How can an antibody match a surface where charged side chains lie beside nonpolar patches of proline, valine and alanine? Covering a charge costs it contact with water, while covering a nonpolar patch pays only if the shapes agree. A cupin domain from Actinomycetes poses this problem here, and the binder is an antibody Fv.

Target sequence: MVSFLGRRSVGAVVVPPAEALDYRPAEWAGALVVVEHGTLEVECANGVGARFEAGAVLTFANVRPRRLLNPGAVPLVLSMVRPTPHRR

Starting design: VH: EVQLVESGGGLVQPKGSLKLSCAASGFSSSDLYANWVRQAPGKGLEWVARIGIKSFNFATYYADSVKDRFTISRDDSQSMLYLQMNNLKTEDTAMYYCVRKRYGFSSESRPYLFQYWGQGTLVTVSA VL: DIQMTQSTSSLSASLGDRVTISCRASQDLYFVLNWYQQKPDGTVKVLIYYANNLASGVPSRFSGSGSGTDYSLTISNLEQEDIATYFCQQFVGVRLTFGGGTKLEIK

Structure prediction before any mutation:
């Protein structure tokens, strides 16, 4: 884990091919999400989805995901970067 | 509390059939992936089959050693996982385990994929 | 498939010893690796999830470490009940794959 300019990597989330995880705001709120490897599909409750390839940086601040999916054939690796607990 | 209980093992002759069941409790969603894993006497652990979640049309995957003979299925309304084993061979003799995944978070808010194992059910294929 | 190698198939140690069991993968696991204990009666229990997180109810003398392709399980202050076979297992891919196991005996 690396702390940098008031931010730190919380670690990687790995979603195997053709798997998904439920979105939970408490676990993802305030984080920058980096797609390190593979393809992320964000599925929203209204059925609208979007795909992000490796290199993408995103946040869920203004969206309401239902599920994060790996539609690809390789592991989906996501990094989460959060503010460190209070700088002051 | 998460709990997995396998049943349906027993003694069967070659070319026979058995159907294994795994009852799950404490899981909050039908969206969890499910697997069967086996261990032959004196051998290591071998993955057997996987069934996916609804978002991926319940896609199934099999080890080459059991393909076309075994069928994995699930009934999410009853929280059940099944393994239909046909044309059994002596090398299918093993303890069979139900293994299910659930995403959760640690106290440090890191997402983790947790794997839960049942106690196993013994299948013996003997002439 | 991701190959998992436990180079030591058996290990003999004395009560109170500290032992380390190694596991190597054919590719980066991103810490997505568990350690299991299989008692002589065949029961399987998870010890460590995600490389370094102690499972509920597991004594603190067990710990996990490593990154990338190289991971280790450490048992400090070895006790009689620790006689078992220990497996590493990856779950980064569609197929679960396991190390060959390391059988631990007390001399």
């Amino acid at each position: 884990m690396v702390s940098f300019l008031g931010r730190r990597s919380v670690g990687a989330v790995v979603v195997p091919p053709a798997e998904a995880l439920d979105y939970r705001p408490a676990e993802w709120a305030g984080a920058l999400v980096v797609v390190e490897h593979g393809t992320l599909e964000v599925e929203c409750a209204n059925g609208v989805g979007a795909r992000f390839e490796a290199g993408a940086v995103l946040t869920f601040a203004n969206v309401r995901p239902r599920r994060l999916l790996n539609p690809g054939a390789v592991p989906l690796v996501l990094s989460m970067v959060r503010p460190t607990p209070h700088r002051r | 509390e998460v709990q997995l209980v396998e049943s349906g093992g027993g003694l069967v002759q070659p070319k026979g059939s058995l159907k294994l069941s795994c009852a799950a409790s404490g899981f909050s969603s039908s969206d969890l992936y499910a697997n069967w894993v086996r261990q032959a006497p004196g051998k290591g652990l071998e993955w057997v089959a996987r069934i996916g979640i609804k978002s991926f049309n319940f896609a199934t995957y099999y080890a080459d050693s059991v393909k076309d003979r075994f069928t994995i299925s699930r009934d999410d309304s009853q929280s059940m996982l099944y393994l239909q084993m046909n044309n059994l061979k002596t090398e299918d003799t093993a303890m069979y385990y139900c293994v299910r995944k659930r995403y959760g978070f640690s106290s440090e808010s890191r997402p983790y994929l947790f794997q839960y194992w049942g106690q196993g059910t013994l299948v013996t294929v003997s002439a | 498939d991701i190959q998992m190698t436990q180079s030591t198939s058996s290990l003999s140690a004395s009560l109170g010893d500290r032992v380390t069991i190694s596991c190597r993968a054919s590719q980066d696991l991103y810490f997505v690796l568990n350690w299991y204990q299989q008692k002589p009666d065949g029961t399987v229990k998870v010890l460590i999830y995600y490389a370094n997180n102690l499972a509920s109810g597991v004594p603190s003398r067990f710990s996990g470490s490593g990154s990338g392709t190289d991971y280790s399980l450490t048992i400090s202050n070895l006790e009689q009940e620790d006689i078992a076979t220990y497996f590493c297992q990856q779950f980064v891919g569609v197929r679960l794959t396991f190390g060959g196991g390391t059988k631990l005996e007390i001399k």

All structures and effects on binding described here are computed, and none is measured. Binder residues carry H: for the heavy chain or L: for the light chain, and residues without a prefix belong to the target. Numbering runs sequentially along each chain and follows no antibody scheme. Each step edits the baseline, the best design so far, and is compared with it.

## Step 1: H:E108F

H:Glu108, in CDR-H3, has no lasting contact with the target. What happens when H:E108F trades its charge for an aromatic ring?

The edit is predicted to be neutral, so the baseline stays. The ring lies against Gly11, Ala12, Val13, Ser79 and Met80, and L:Val32 gains Pro16. These contacts do not explain why the added packing earns nothing.

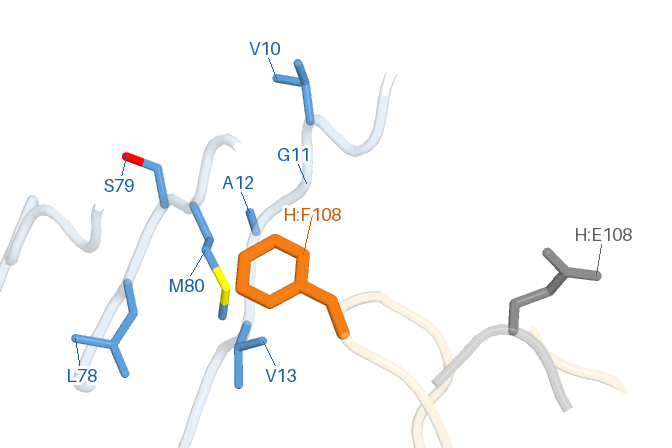
H:E108F near Gly11, Ala12, Val13, Ser79 and Met80, with the old side chain gray, the new one orange and target residues blue. Dashes in these pictures mark polar contacts in a single prediction; the discussion ignores those that don't recur across predictions.

## Step 2: H:I53N

In CDR-H2, H:Ile53 only grazes Ala20 and Arg67. How does H:I53N, a polar replacement of similar size, fare?

The calculation strongly disfavors it, and it is dropped. No reliable bound arrangement emerges. The isoleucine may support the shape of its loop, a role its slight target contacts would not reveal.

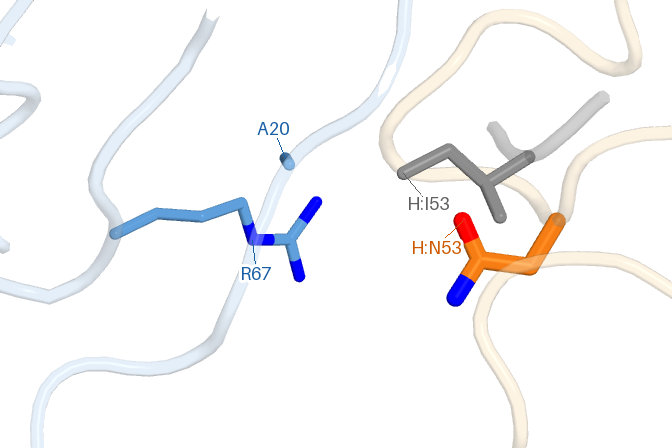
H:I53N laid onto the baseline pose, beside Ala20 and Arg67.

## Step 3: L:V92A

L:Val92, in CDR-L3, rests against Pro75. What follows when L:V92A trims it to a methyl group?

The edit is predicted to be strongly beneficial and gives the new baseline. Alanine still meets Pro75, while L:Val94 moves from Pro17 to Ala73, L:Val32 gains Pro16 and H:Phe105 gains Arg24. A smaller nonpolar side chain probably lets the surrounding loops settle better.

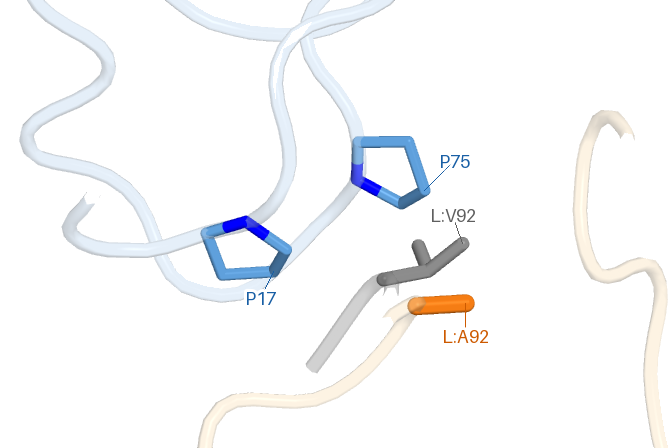
L:V92A near Pro17 and Pro75, with the old binder laid onto the new pose.

## Step 4: L:V32R

L:Val32, in CDR-L1, now touches Val14 and Pro16. What does the long, positive side chain of L:V32R do here?

It is predicted to be strongly deleterious and is discarded. The complex cannot be modelled with confidence. Arginine is probably too large and too costly to strip of water against this nonpolar patch.

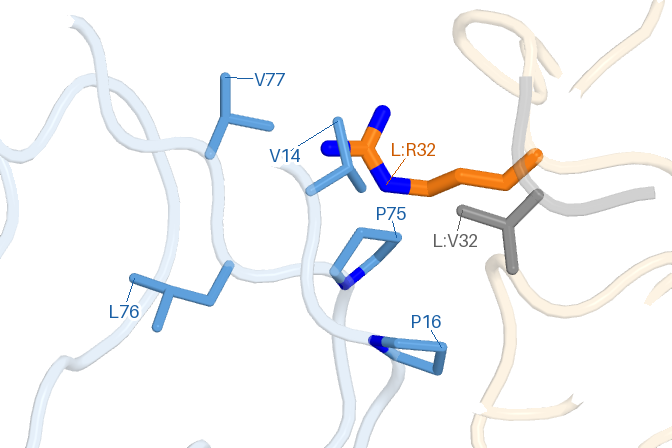
L:V32R laid onto the baseline pose, near Val14, Pro16, Pro75 and Val77.

## Step 5: H:R50E

H:Arg50, in CDR-H2, forms a salt bridge with Glu19 and hydrogen bonds to the backbone of Pro17 and Ala18. What comes of reversing its charge with H:R50E?

The reversal is strongly disfavored by the calculation, and arginine stays. No dependable pose is found. Glutamate cannot donate those hydrogen bonds and would presumably repel Glu19.

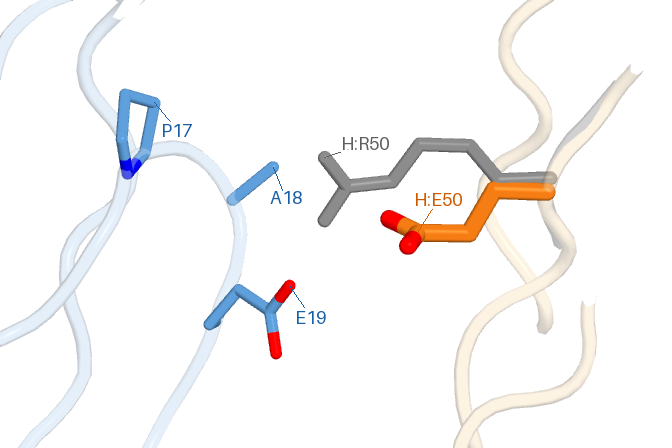
H:R50E laid onto the baseline pose, beside Pro17, Ala18 and Glu19.

## Step 6: L:Y30P

L:Tyr30, in CDR-L1, lies across His37, Pro75 and Val77. How does the compact ring of L:Y30P compare?

The edit is predicted to be deleterious and is not kept. Proline reaches only Pro75. Contacts with Pro16 and Arg24 are lost elsewhere, though others form, including a salt bridge from H:Arg102 to Asp22. Proline likely covers too little of the patch, and it may also bend the loop.

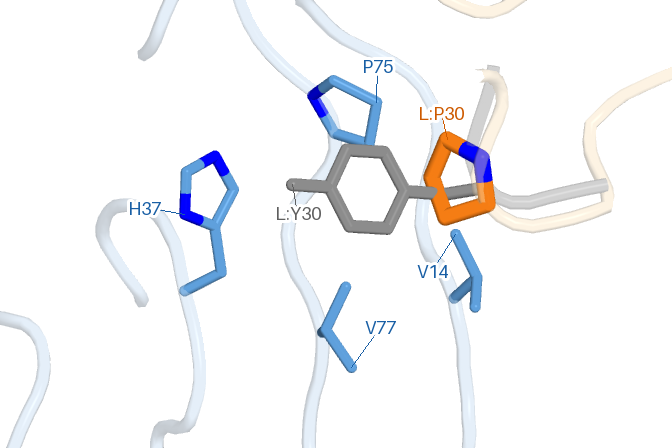
L:Y30P with Val14, His37, Pro75 and Val77.

## Step 7: H:R50S

H:R50S puts a small, uncharged side chain where H:Arg50 holds Glu19 and the backbone of Pro17 and Ala18. What is the effect?

The calculation disfavors it, leaving the baseline unchanged. Serine makes no stable target contact, H:Tyr33 loses its hydrogen bond to Ala20, and H:Tyr61 leaves Ala18. New polar contacts with Asp22 and Glu27 apparently cannot make up for arginine's reach and bonding.

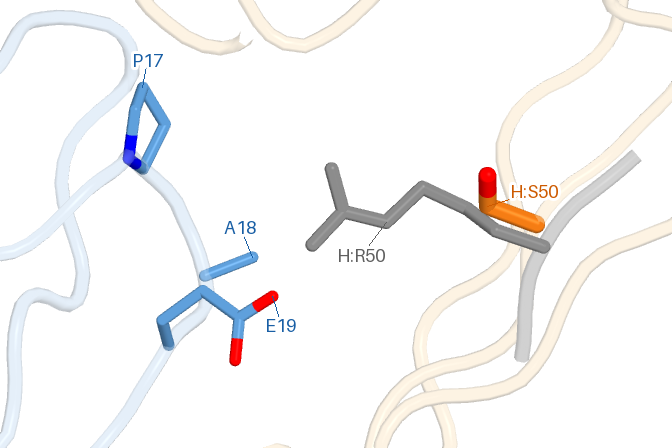
H:R50S with Pro17, Ala18 and Glu19.

## Step 8: H:Y103E

H:Tyr103, in CDR-H3, leans on Glu19 and hydrogen bonds to it. What happens when H:Y103E makes it acidic?

The predicted effect is neutral, and tyrosine is retained. The glutamate gives up the Glu19 contacts and sits near the like charge of Asp22. Both changes look costly, so the contacts leave this tolerance unexplained.

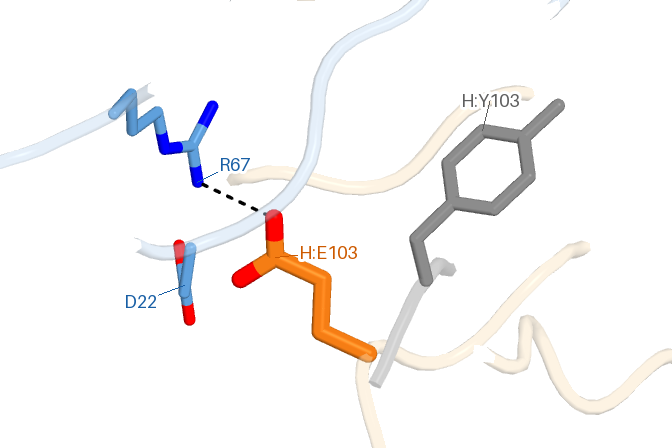
H:Y103E near Asp22 and Arg67, with the old binder laid onto the new pose.

## Step 9: L:G93F

L:Gly93, in CDR-L3, just brushes Pro17 and Ala73. What does adding a ring through L:G93F bring?

It is strongly disfavored by the calculation and set aside. The ring meets Val74 and Pro75, but L:Ala92 loses Pro75, H:Phe105 loses Arg24, and the salt bridge from H:Lys101 to Glu19 breaks. The bulk may displace the binder, or the loop may need glycine's backbone freedom.

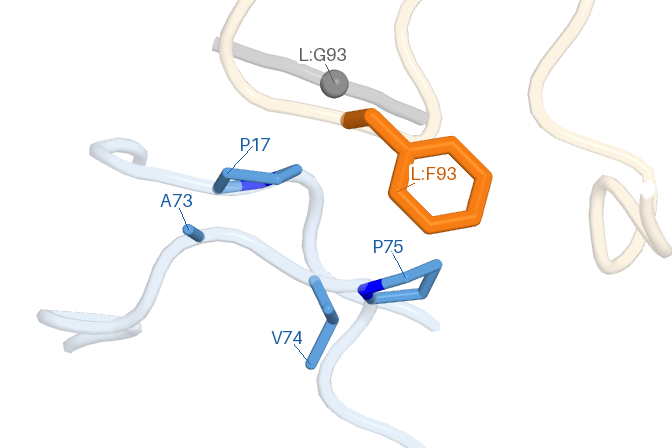
L:G93F with Pro17, Ala73, Val74 and Pro75.

## Step 10: L:A92I

L:Ala92 sits against Pro75. How does the larger, branched side chain of L:A92I fare?

The edit is predicted to be strongly deleterious, so alanine remains. Isoleucine still touches Pro75, but L:Tyr30 loses His37 and Pro75, and L:Val32 loses Pro16. As with the original valine, bulk here seems to keep neighboring residues from seating well.

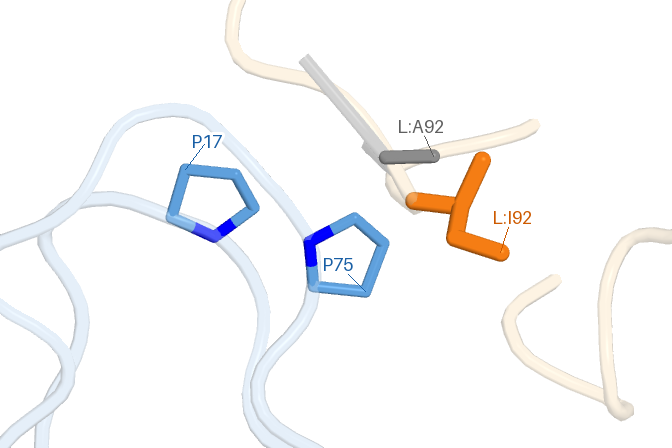
L:A92I with Pro17 and Pro75.

## Step 11: L:Y30F

L:Tyr30 covers His37, Pro75 and Val77. What changes when L:Y30F removes only its hydroxyl?

The calculation favors the edit, which joins L:V92A in the baseline. Phenylalanine keeps the same partners, and H:Pro111 and L:Tyr50 both gain contact with Met1. The ring appears to be the useful part, while the hydroxyl may be awkward to bury on this largely nonpolar patch.

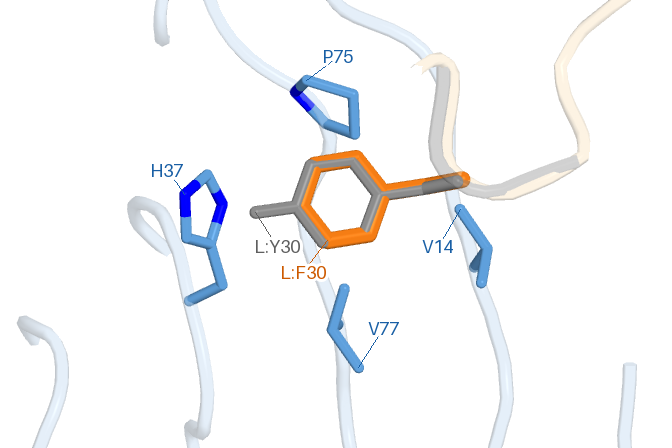
L:Y30F with Val14, His37, Pro75 and Val77.

## Step 12: H:R50K

In this baseline, H:Arg50 still pairs with Glu19. What results from H:R50K, which keeps the positive charge?

The swap is predicted to be deleterious and is not adopted. Lysine preserves the salt bridge, but H:Tyr103 loses its hydrogen bond to Glu19, H:Phe56 leaves Ala20 and H:Pro111 leaves Met1. Taken with the glutamate and serine variants, this suggests that arginine's broad, flat tip matters along with its charge.

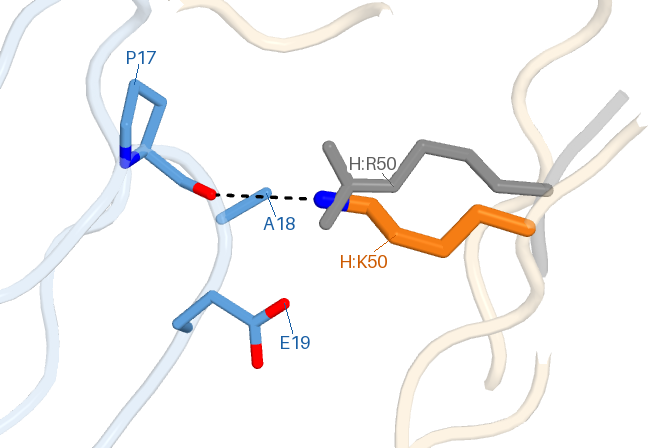
H:R50K with Pro17, Ala18 and Glu19.

## Step 13: H:F105L

H:Phe105, in CDR-H3, rests on Arg24. How does H:F105L, nonpolar but without a ring, compare?

The calculation disfavors it, and phenylalanine stays. Leucine touches Val13, Leu21 and Trp28 instead, while the Met1 contacts and the hydrogen bond from H:Tyr103 to Glu19 disappear. A flat aromatic face may suit Arg24 better and help position the loop.

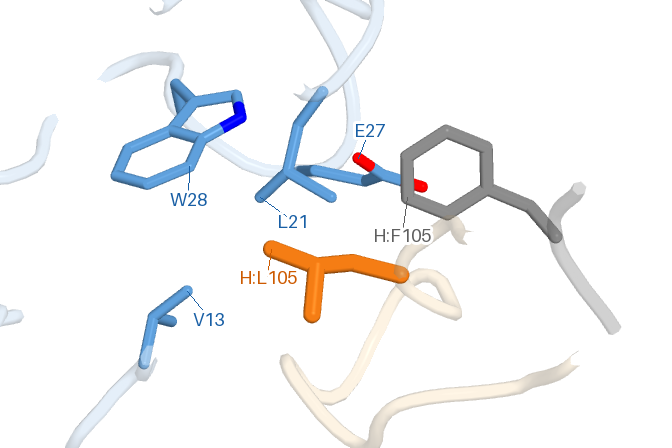
H:F105L near Val13, Leu21, Glu27 and Trp28, with the old binder laid onto the new pose.

## Step 14: H:G104S

H:Gly104, also in CDR-H3, makes no persistent target contact. What happens when H:G104S gives it a small side chain?

The edit is predicted to be deleterious and is left behind. Serine finds no partner either, yet L:Tyr50 shifts from Met1 to Val14 and H:Pro111 loses Met1. The effect is probably indirect, since glycine permits backbone turns that strain other residues.

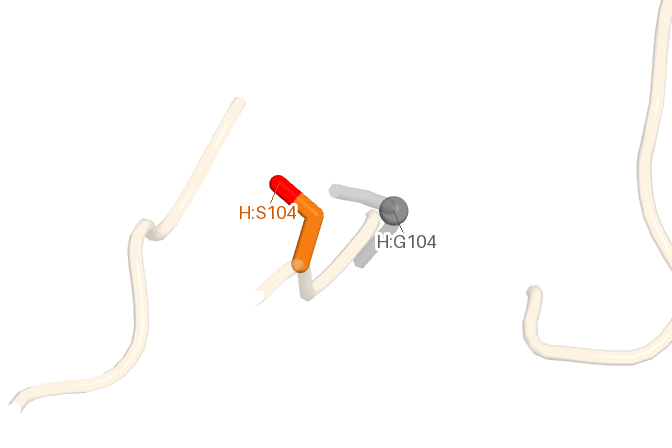
H:G104S, with no target residue close enough to be drawn.

## Step 15: H:Y33V

H:Tyr33, in CDR-H1, lies against Glu19 and hydrogen bonds to the Ala20 backbone. What does shortening it with H:Y33V do?

This edit is disfavored by the calculation, so the baseline holds. Valine scarcely reaches Glu19, and H:Tyr103 loses its hydrogen bond to that residue. Tyrosine likely supplies both the length to cover Glu19 and a hydroxyl for the adjacent backbone.

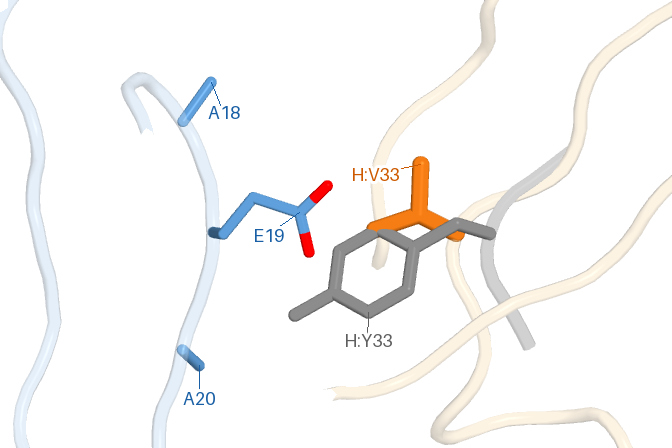
H:Y33V with Ala18, Glu19 and Ala20.

## Step 16: H:L113I

H:Leu113, in CDR-H3, has no regular partner on the target. What follows when H:L113I moves its branch point?

The change is predicted to be deleterious, and leucine is kept. Isoleucine also lacks a target partner. Hydrogen bonds form elsewhere to Ala18, Arg24 and Glu27, while the Met1 contacts and the bond from H:Tyr103 to Glu19 vanish. Branching nearer the backbone may reshape the loop.

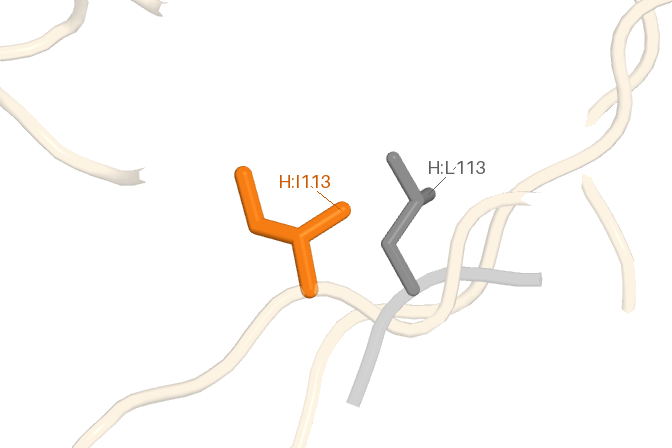
H:L113I, with no target residue near enough to show.

## Step 17: L:G93W

L:Gly93 lightly touches Pro17 and Ala73. How does the broad indole of L:G93W fare in the present baseline?

The calculation strongly disfavors it, and glycine stays. Tryptophan meets Ala73, but hydrogen bonds from H:Ser55 to Glu43 and from H:Tyr103 to Glu19 are lost. As with phenylalanine, local packing seems to come at the expense of heavy-chain contacts.

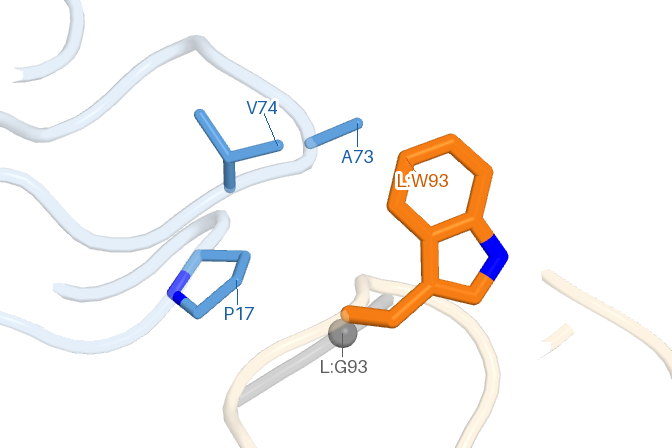
L:G93W with Pro17, Ala73 and Val74.

## Step 18: L:A92S

The methyl of L:Ala92 contacts Pro75. What comes of adding a hydroxyl with L:A92S?

The edit is predicted to be deleterious and is not carried forward. Serine only skims Pro17, Ala73, Val74 and Pro75, and L:Phe30 loses Val77. With valine and isoleucine also behind alanine, the position appears to prefer a side chain both small and nonpolar.

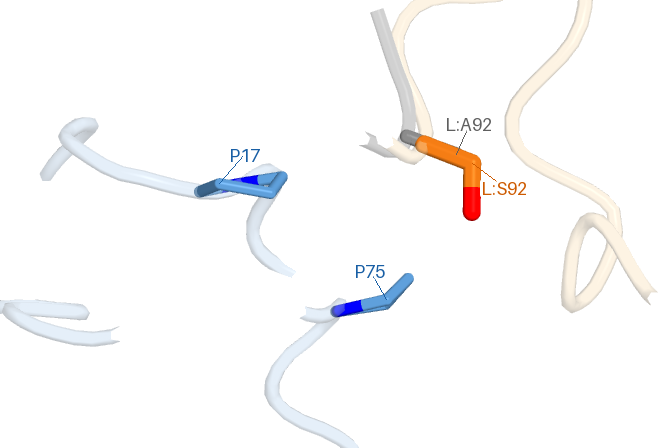
L:A92S with Pro17 and Pro75.

## The resulting design

The best design overall is L:V92A + L:Y30F. The calculation strongly favors it over the start and models its interface with confidence.

Final sequence: VH: EVQLVESGGGLVQPKGSLKLSCAASGFSSSDLYANWVRQAPGKGLEWVARIGIKSFNFATYYADSVKDRFTISRDDSQSMLYLQMNNLKTEDTAMYYCVRKRYGFSSESRPYLFQYWGQGTLVTVSA VL: DIQMTQSTSSLSASLGDRVTISCRASQDLFFVLNWYQQKPDGTVKVLIYYANNLASGVPSRFSGSGSGTDYSLTISNLEQEDIATYFCQQFAGVRLTFGGGTKLEIK

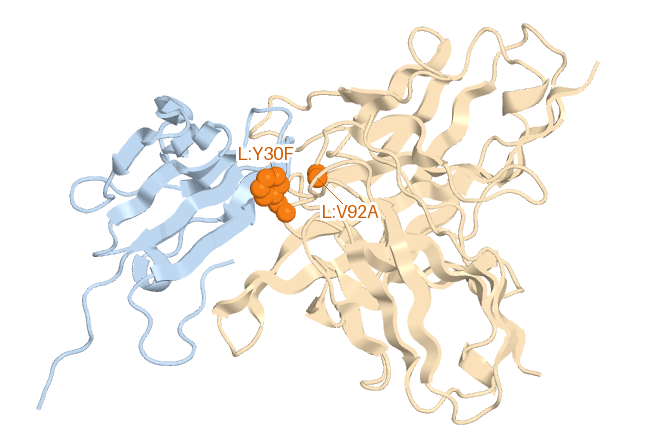
The whole final complex, with the target pale blue, the binder pale orange and the side chains that differ from the start as orange spheres.

## What this target wants

The predictions favor a heavy chain that surrounds Glu19 with positive and aromatic side chains. H:Arg50 outperforms every replacement tried, including lysine, and H:Tyr33 outperforms valine. H:Lys101 and H:Tyr103 also engage Glu19, although the latter tolerates glutamate. H:Phe105, against Arg24, is preferred to leucine. H:Asp31 and H:Ser55 bond to Arg67, and H:Phe56 spans Ala18 to Ala20, Leu69 and Asn70, but these binder positions are untested.

On the light chain, the predictions favor a close nonpolar fit around Pro16 and Pro75. That means an aromatic ring without a hydroxyl at L:Phe30, a compact nonpolar side chain at L:Val32, a methyl at L:Ala92 and no side chain at L:Gly93.

They argue against bulk at L:Ala92 or L:Gly93, arginine in place of L:Val32, and an acid in place of H:Arg50. They also favor keeping H:Ile53, H:Gly104 and H:Leu113, which touch the target little or not at all but may shape the loops that do.